# Editing a nanobody against a PIN-family toxin

The starting design is a 112-residue nanobody (VHH) modelled against the C-terminal stretch of its target, a putative PIN-family toxin component of a toxin-antitoxin system from the Microgenomates group.

Target: MIKVFLDANVLFSAANSPTGGSAYVVELARAGKLRLFSSRLAVKEAERNLREKSTEAALLRFYDLLDEVTIELFDTNRARAKKSWEYLVGAKDAPILAAAIVSKAQFLITLDKKHFLNPQVLGIDLPIKILRPGGFIENYL

Starting nanobody: EVQLVESGGGLVQAGGSLRLSCVASGIRVSLHPLAWYRQPPGNERDWVATIVDDETAYADSVKGRFTVSRDNAKNTLYLQMNSLEPEDTATYYCWDNIKNIWGQGTLVTVSS

This is the structural model for those sequences.
């Protein structure tokens, strides 16, 4: 079964835009078609951003998502993650990349062009494939 | 079926130029992050350059000398190599990030 690690912005987008690609990936997990992974840090970031930048309805959908869909959580030591990955994806995103690699997910799904979806990162043959929800849907489903 | 086929390698004198081509099938080069790698004789495969949409990145050893580009109509990735040095001698590979597919490579030999 395909294992997919979700970045905070994908969790946010799934709740904020229920008809978008991020939501579709979550719907596939609800249907038993793939396993969802993330980190406690990513979940907290998504929740905070929904509370600060979106509607009550979107936040409630987020809580419904967490209740109805199994998301396995993987965390890493922040200092070790920075040491390993800060040079590539920056200090903020190093813990997300580290957690995704440790989880042994095949894919890290993100919308972050600045820190993940750029030629420096995407030119490296990492042990995990990093791409947008739309790219995952089109190429692996 | 996805395939990447490199061509354009050969023997060139130091200071010379060469353009490598990577013809893709089964993907659209405009939609995939694509990279060039090289493997010097007896060594590991090293990253050379990547193109994602209209953005590019280069290894420090080739900056200012090499340019990665693509022709979407021909579904082809290019590597323009200028001011070649003997240290650029390697087998050059193109790589599709999404499909994790490598070409079979094209040999570049730079003589002094």
């Amino acid at each position: 079964m395909i294992k997919v690690f979700l970045d905070a912005n994908v969790l946010f987008s799934a709740a904020n835009s229920p008809t978008g690609g991020s939501a579709y990936v979550v719907e596939l997990a609800r249907a038993g078609k793939l396993r969802l992974f993330s980190s406690r840090l990513a979940v907290k970031e998504a929740e905070r951003n929904l509370r600060e930048k979106s509607t009550e309805a979107a936040l409630l959908r987020f809580y419904d998502l967490l209740d109805e869909v199994t998301i396995e959580l993987f965390d890493t030591n922040r200092a070790r993650a920075k040491k390993s990955w800060e040079y590539l994806v920056g200090a903020k995103d190093a813990p997300i990349l580290a957690a995704a690699i440790v989880s042994k997910a095949q894919f890290l799904i993100t919308l972050d062009k600045k820190h993940f979806l750029n030629p420096q990162v995407l030119g490296i043959d990492l042990p995990i494939k990093i791409l947008r929800p739309g790219g995952f849907i089109e190429n692996y489903l | 079926e996805v395939q990447l086929v490199e061509s354009g390698g050969g023997l060139v004198q130091a200071g010379g130029s060469l353009r490598l081509s990577c013809v893709a099938s089964g993907i659209r080069v405009s939609l995939h992050p694509l990279a060039w790698y090289r493997q010097p004789p007896g060594n590991e495969r090293d990253w050379v350059a990547t193109i994602v949409d209209d953005e590019t990145a280069y290894a420090d050893s080739v900056k200012g000398r090499f340019t990665v580009s693509r022709d979407n109509a021909k579904n082809t990735l290019y590597l323009q190599m200028n001011s070649l040095e003997p240290e650029d001698t390697a087998t050059y590979y193109c790589w599709d990030n999404i499909k994790n597919i490598w070409g079979q490579g094209t040999l570049v030999t730079v003589s002094s």

Numbering is sequential along each chain, with no antibody scheme applied. In the binder's CDR2, Thr50, Val52, Glu55 and Ala57 gather around target Pro119, while Pro33 of CDR1 meets target Leu122. The framework joins in: Trp47 rests against target Gln120 and Gly123, and Tyr37 hydrogen-bonds to the backbone of target Gly123 and Asp125. In CDR3, Trp95 covers target Gly123 through Asp125, Asn97 hydrogen-bonds to target Leu122 and Lys129, and Ile98 and Lys99 reach the patch formed by target Asn139 and Tyr140.

All structures and outcomes here are computed, and none has been confirmed by experiment. Each trial is compared with the template, meaning the best design up to that point.

## Trial 1: N100G

The N100G variant is predicted to leave this binder about as able to bind the target as before. Asn100 in CDR3 only grazes target Asp125 and Lys129, and glycine still brushes Lys129, so little changes locally. Elsewhere, binder Thr50 gains a hydrogen bond to the target Pro119 backbone and binder Asp53 a salt bridge to target Arg132, with no net benefit. The template stays as it is.

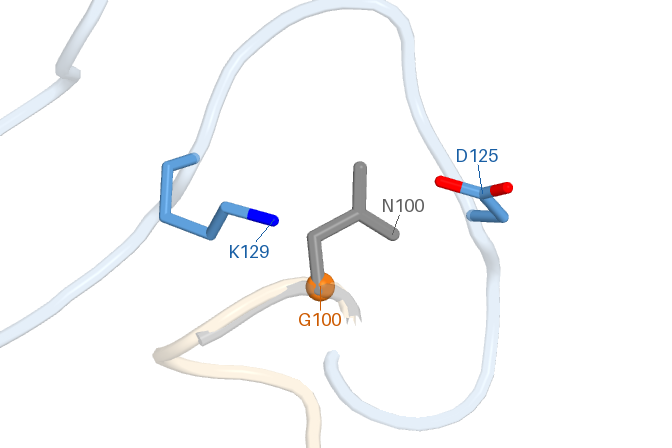
N100G beside target Asp125 and Lys129, with the old side chain in gray, the new residue in orange and target residues in blue. Each close-up shows one of several predicted models, with close polar atoms joined by dashes; some don't hold up in repeat predictions, and the text doesn't count them.

## Trial 2: I98S

The predicted effect of I98S on affinity is detrimental. Ile98 in CDR3 lies against target Asn139 and Tyr140. Serine keeps the backbone hydrogen bond to Tyr140 but gives up that packing, and binder Trp95 loses target Ile124. New contacts from binder Thr50 and Asn100 do not compensate, suggesting that serine is too small here. The edit is dropped.

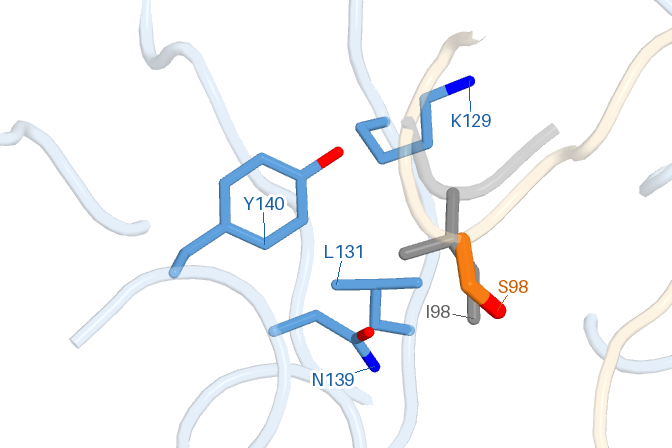
I98S with target Lys129, Leu131, Asn139 and Tyr140.

## Trial 3: E55I

The E55I form is expected to grip the target less tightly. Both glutamate and isoleucine at this CDR2 position touch target Pro119, so the more hydrophobic side chain finds no new partner. Binder Asp53 gains a salt bridge to target Arg132, but binder Tyr37 loses its hydrogen bond to the target Asp125 backbone. That loss may contribute, though the local contacts offer no explanation. Glu55 stays.

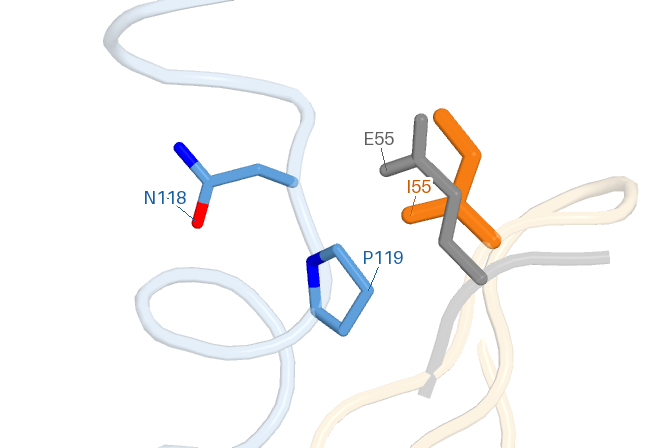
E55I next to target Asn118 and Pro119.

## Trial 4: N97Q and K99R

Together, N97Q and K99R make for a better predicted binder. Both are in CDR3. Asn97 hydrogen-bonds to the backbone of target Leu122, whereas glutamine, one methylene longer, lies against Leu122 and bonds to the backbone of target Ile130. Its own backbone bond to target Lys129 persists.

Arg99 keeps the packing that Lys99 has with target Asn139 but loses the hydrogen bond, and binder Ile98 no longer packs against target Tyr140. Glutamine's longer reach is a plausible source of the gain, but neither edit is tested alone, so neither can take the credit. Both enter the template.

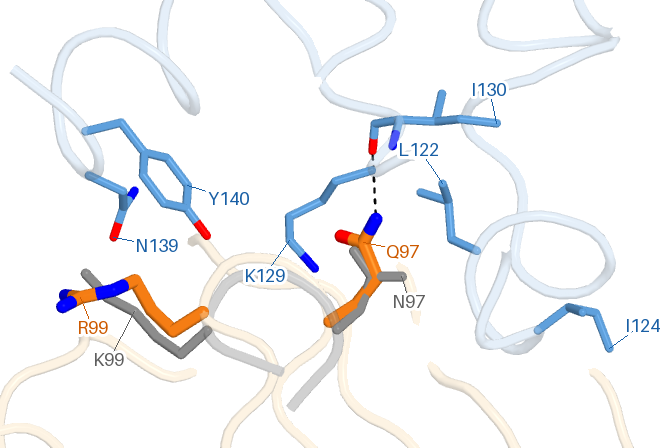
N97Q and K99R among target Leu122, Ile124, Lys129, Ile130, Asn139 and Tyr140.

## Trial 5: D53N

As a result of D53N, predicted affinity decreases sharply. In the current template, Asp53 in CDR2 forms a salt bridge with target Arg132. Asparagine has nearly the same shape without the charge, and the variant cannot be placed reliably on the target. Loss of the charge pairing is the likely cause, although there are no trustworthy new contacts to inspect. Asp53 is retained.

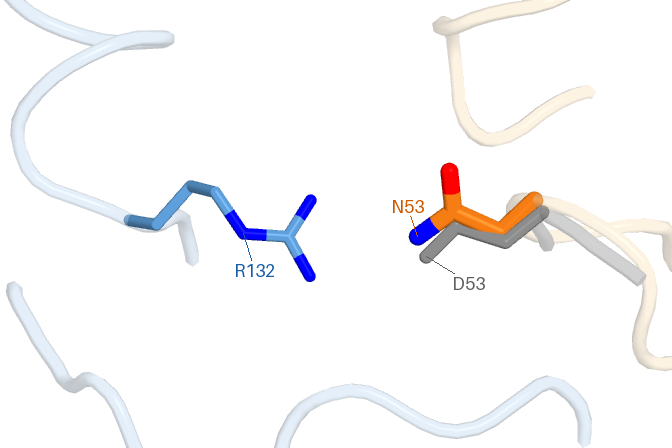
D53N near target Arg132, with the variant laid onto the template's pose.

## Trial 6: V52P

The computed binding outlook for V52P is strongly negative. Val52 in CDR2 nestles against target Asn118, Pro119 and Leu122, and with proline no dependable binding arrangement emerges. Proline removes a backbone NH and restricts the chain's angles, so it may distort the segment that also carries binder Asp53. The template keeps valine.

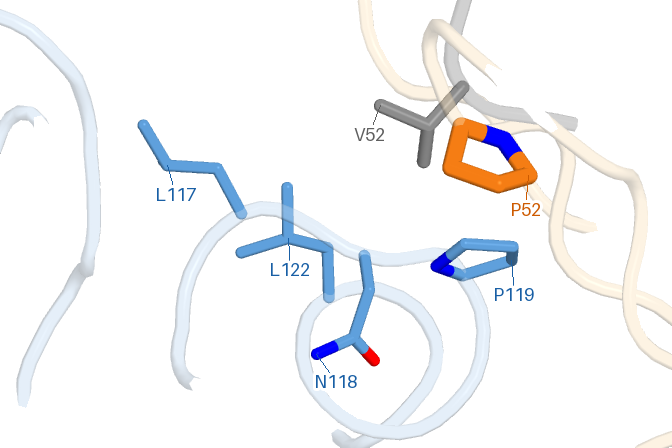
V52P overlaid on the template's pose, with target Leu117, Asn118, Pro119 and Leu122.

## Trial 7: V52W

The V52W variant is predicted to leave the binder far less able to bind. Tryptophan still meets target Pro119 and Leu122 but loses Asn118. Meanwhile binder Trp47 picks up target Gln120 and Ile124, and binder Thr50 bonds to the Pro119 backbone. These contacts do not explain so large a drop; perhaps the indole is too bulky for a space that suits valine. Val52 stays.

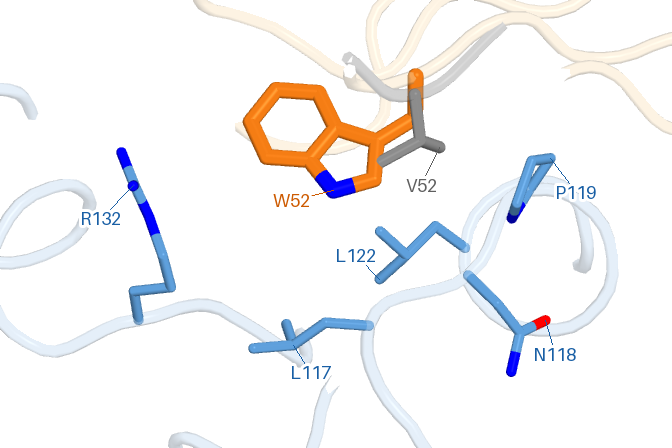
V52W with target Leu117, Asn118, Pro119, Leu122 and Arg132.

## Trial 8: I98T

The modelled effect of I98T on affinity is beneficial. Threonine preserves isoleucine's contact with target Asn139 and the backbone hydrogen bond to target Tyr140, and adds packing against target Leu131. Like isoleucine, it branches at the beta carbon, which the serine tried on the earlier template does not. A compact branched side chain therefore seems to fit this CDR3 site. Thr98 joins the template.

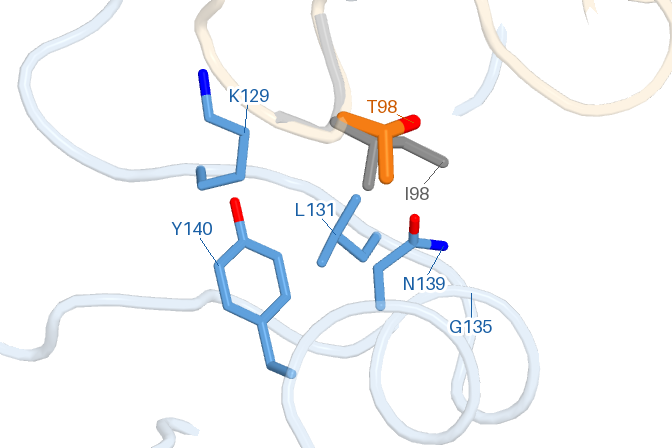
I98T among target Lys129, Leu131, Gly135, Asn139 and Tyr140.

## Trial 9: N100G

On the current template, the N100G form is predicted to grip the target more tightly. As before, glancing contacts with target Asp125 and Lys129 shrink to Lys129 alone, and this time binder Gln97 also loses its backbone hydrogen bond to Lys129. None of that accounts for a gain. Glycine's flexibility may suit CDR3 now that positions 97 to 99 have changed, which would explain why the same edit is neutral in the starting design. Gly100 is carried forward.

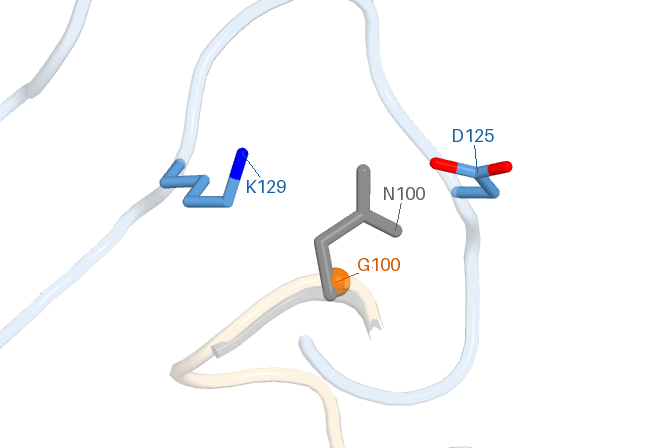
N100G in the edited CDR3, beside target Asp125 and Lys129.

## Trial 10: D53P

Against this target, D53P makes for a much worse predicted binder. The salt bridge to target Arg132 disappears, and proline finds no lasting contact in its place. Binder Val52 also loses target Leu122, while binder Thr50 gains a bond to the target Pro119 backbone. The missing charge probably matters, as with asparagine, and proline may strain CDR2 as well. The edit is discarded.

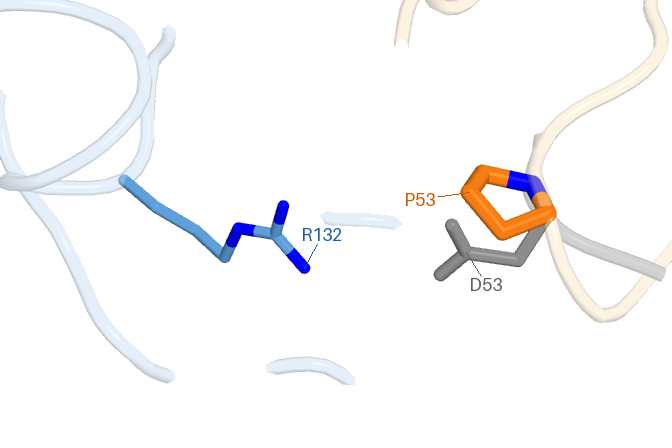
D53P opposite target Arg132.

## Trial 11: T98A

With T98A, computed affinity decreases. Alanine retains the backbone hydrogen bond to target Tyr140, which needs no particular side chain, but loses threonine's packing with target Leu131 and Asn139. This echoes the serine result and suggests that position 98 needs enough bulk to reach the target surface. Thr98 remains.

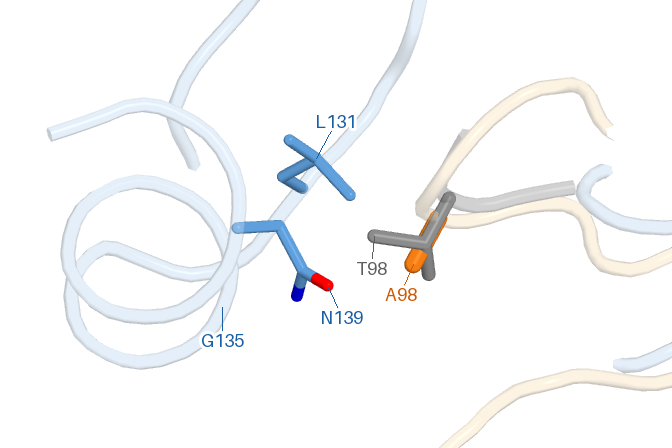
T98A with target Leu131, Gly135 and Asn139.

## Trial 12: L31G

For L31G, the predicted binding outlook is negative. Leu31 in CDR1 only skims target Arg132 and Glu138, and glycine makes no consistent contact. Those light touches may be worth something, or leucine may help hold CDR1 in a shape that glycine loosens. The template keeps Leu31.

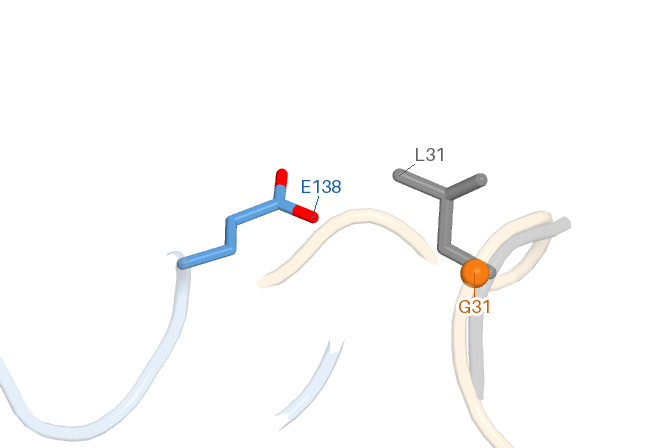
L31G near target Glu138.

## Trial 13: R28K and T56I

The variant with R28K and T56I is expected to bind about as well as the template. Position 28 in CDR1 has no stable target contact as either arginine or lysine. Position 56 in CDR2 just brushes target Pro119 as either threonine or isoleucine. Both appear peripheral, though the pair cannot reveal their separate effects. Neither edit is adopted.

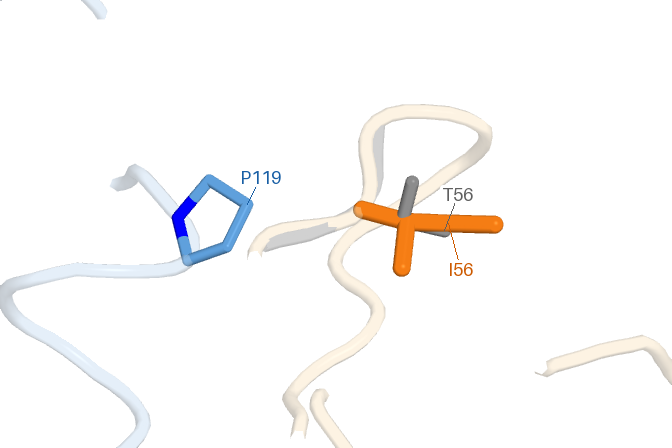
T56I beside target Pro119.

## Trial 14: Q97G

The predicted effect of Q97G on affinity is severely detrimental. Gln97 lies along target Leu122 and hydrogen-bonds to the target Ile130 backbone, while glycine leaves only a faint touch on Leu122. Losing both interactions probably removes an anchor for CDR3. This supports the importance of the side chain, although it does not separate the two edits of trial 4. Gln97 stays.

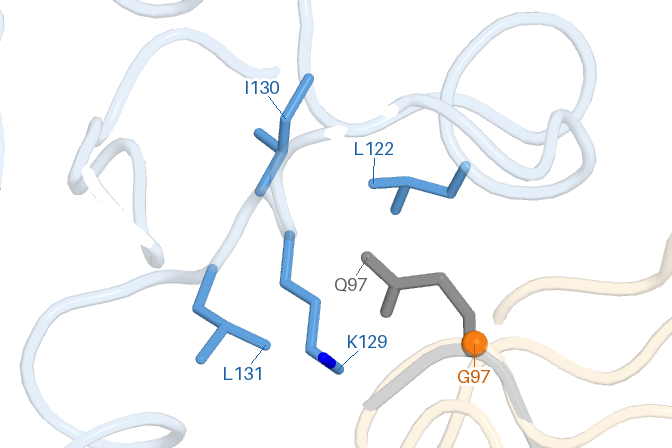
Q97G with target Leu122, Lys129, Ile130 and Leu131.

## Trial 15: D53L

The D53L form is modelled as gripping the target far less tightly. Leucine hardly reaches target Arg132 and cannot replace aspartate's salt bridge. Asparagine, proline and leucine differ widely in chemistry, yet all lack a negative charge and all fare badly, so charge is the simplest common explanation. The template is unchanged.

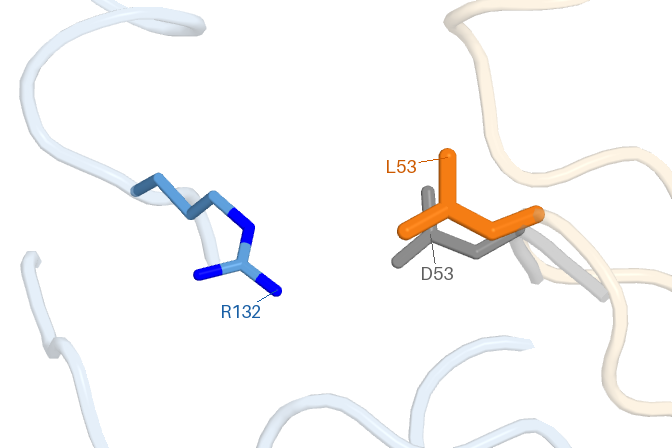
D53L facing target Arg132.

## Trial 16: R99W

R99W is predicted to make for a much worse binder. Arg99 in CDR3 rests on target Asn139, and tryptophan touches both Asn139 and Tyr140. Next door, binder Thr98 trades target Leu131 for Tyr140, and binder Thr50 gains a bond to the target Pro119 backbone. The large ring may pull Thr98 out of its preferred seat, or the positive charge shared by lysine and arginine may matter. Arg99 is kept.

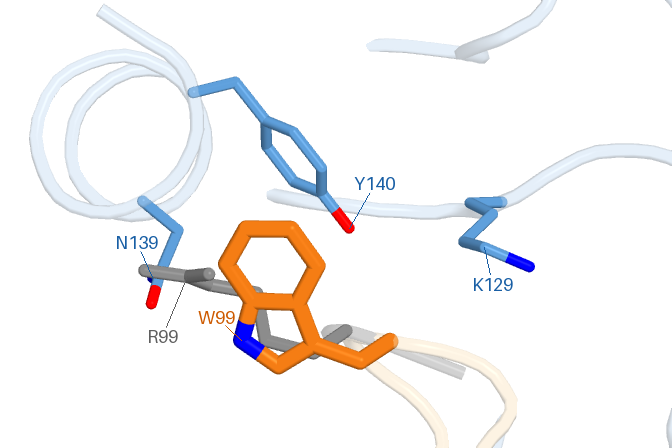
R99W with target Lys129, Asn139 and Tyr140.

## Trial 17: T50L

As a result of T50L, predicted affinity falls steeply. Thr50 in CDR2 sits against target Pro119 and Gly123, and the leucine variant yields no credible docked structure. Since Gly123 has no side chain, the binder can approach the target helix closely here, and leucine probably needs more room than is available. Thr50 stays.

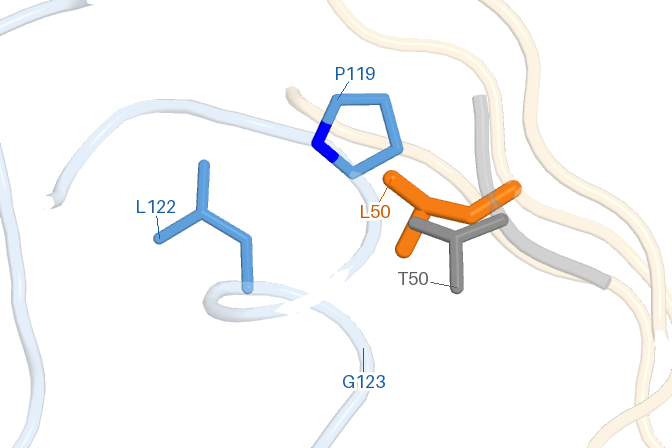
T50L with target Pro119, Leu122 and Gly123.

## Trial 18: A57P

The modelled binding outlook for A57P is strongly negative. Ala57 in CDR2 contacts target Pro119 and Gln120. Proline keeps only Pro119, and binder Trp47 loses its contact with target Gly123. The constrained proline backbone may shift how this face of the nanobody meets the helix. The edit is not kept.

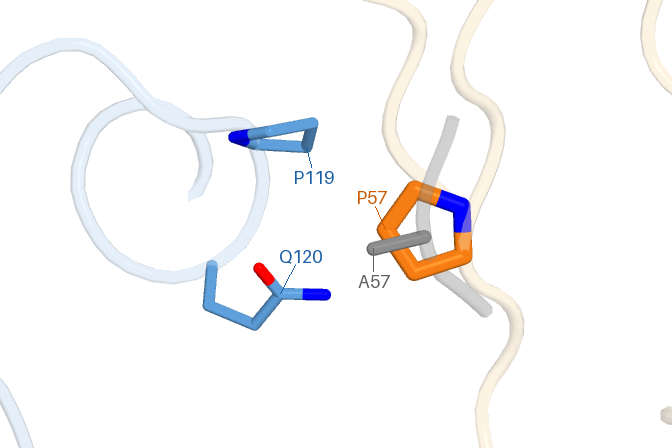
A57P beside target Pro119 and Gln120.

## The final design

The best design is the template from trial 9, carrying N97Q, I98T, K99R and N100G. All four edits lie in CDR3, and together they give far better predicted binding than the starting design.

Final nanobody: EVQLVESGGGLVQAGGSLRLSCVASGIRVSLHPLAWYRQPPGNERDWVATIVDDETAYADSVKGRFTVSRDNAKNTLYLQMNSLEPEDTATYYCWDQTRGIWGQGTLVTVSS

Its interface is predicted with confidence. Binder Pro33, Tyr37, Trp47, Trp95 and much of CDR2 cover the target from Pro119 to Asp125, while binder Asp53 pairs with target Arg132. Binder Gln97 spans target Leu122 and Ile130, and binder Thr98 engages target Leu131, Asn139 and Tyr140. Target Asn139 also meets binder Arg99 and forms a hydrogen bond with His32 of CDR1.

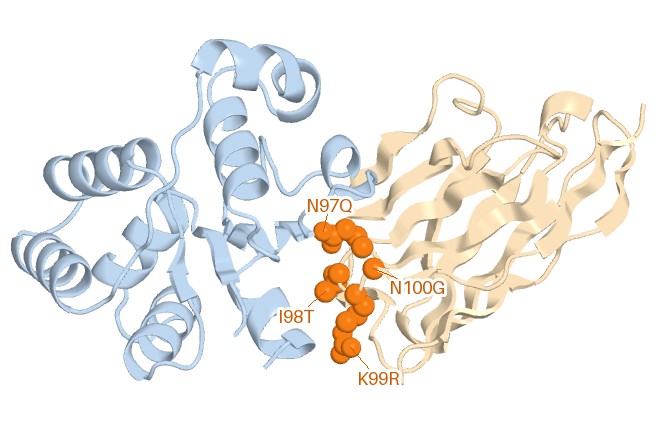
The whole final complex, with the target in pale blue, the binder in pale orange and side chains that differ from the start as orange spheres.

## What this target wants from a binder

Against the target helix bearing Pro119, Leu122 and Gly123, the predictions favor compact binder side chains: Thr50, Val52 and Ala57. Beside them, they favor a negatively charged Asp53 facing target Arg132.

In CDR3, they favor a side chain at 97 that can both lie against target Leu122 and hydrogen-bond to the target Ile130 backbone, as glutamine does. A small branched threonine suits 98, arginine does much better than tryptophan at 99, and glycine at 100 helps only in the edited loop.

The predictions argue against extra bulk at binder positions 50 and 52, proline at 52, 53 or 57, an uncharged residue at 53, and isoleucine at 55. They also disfavor trimming 31 or 97 to glycine, or 98 to serine or alanine. Several variants gain contacts while losing predicted affinity, so fit and charge pairing appear to matter more here than simply touching more of the target.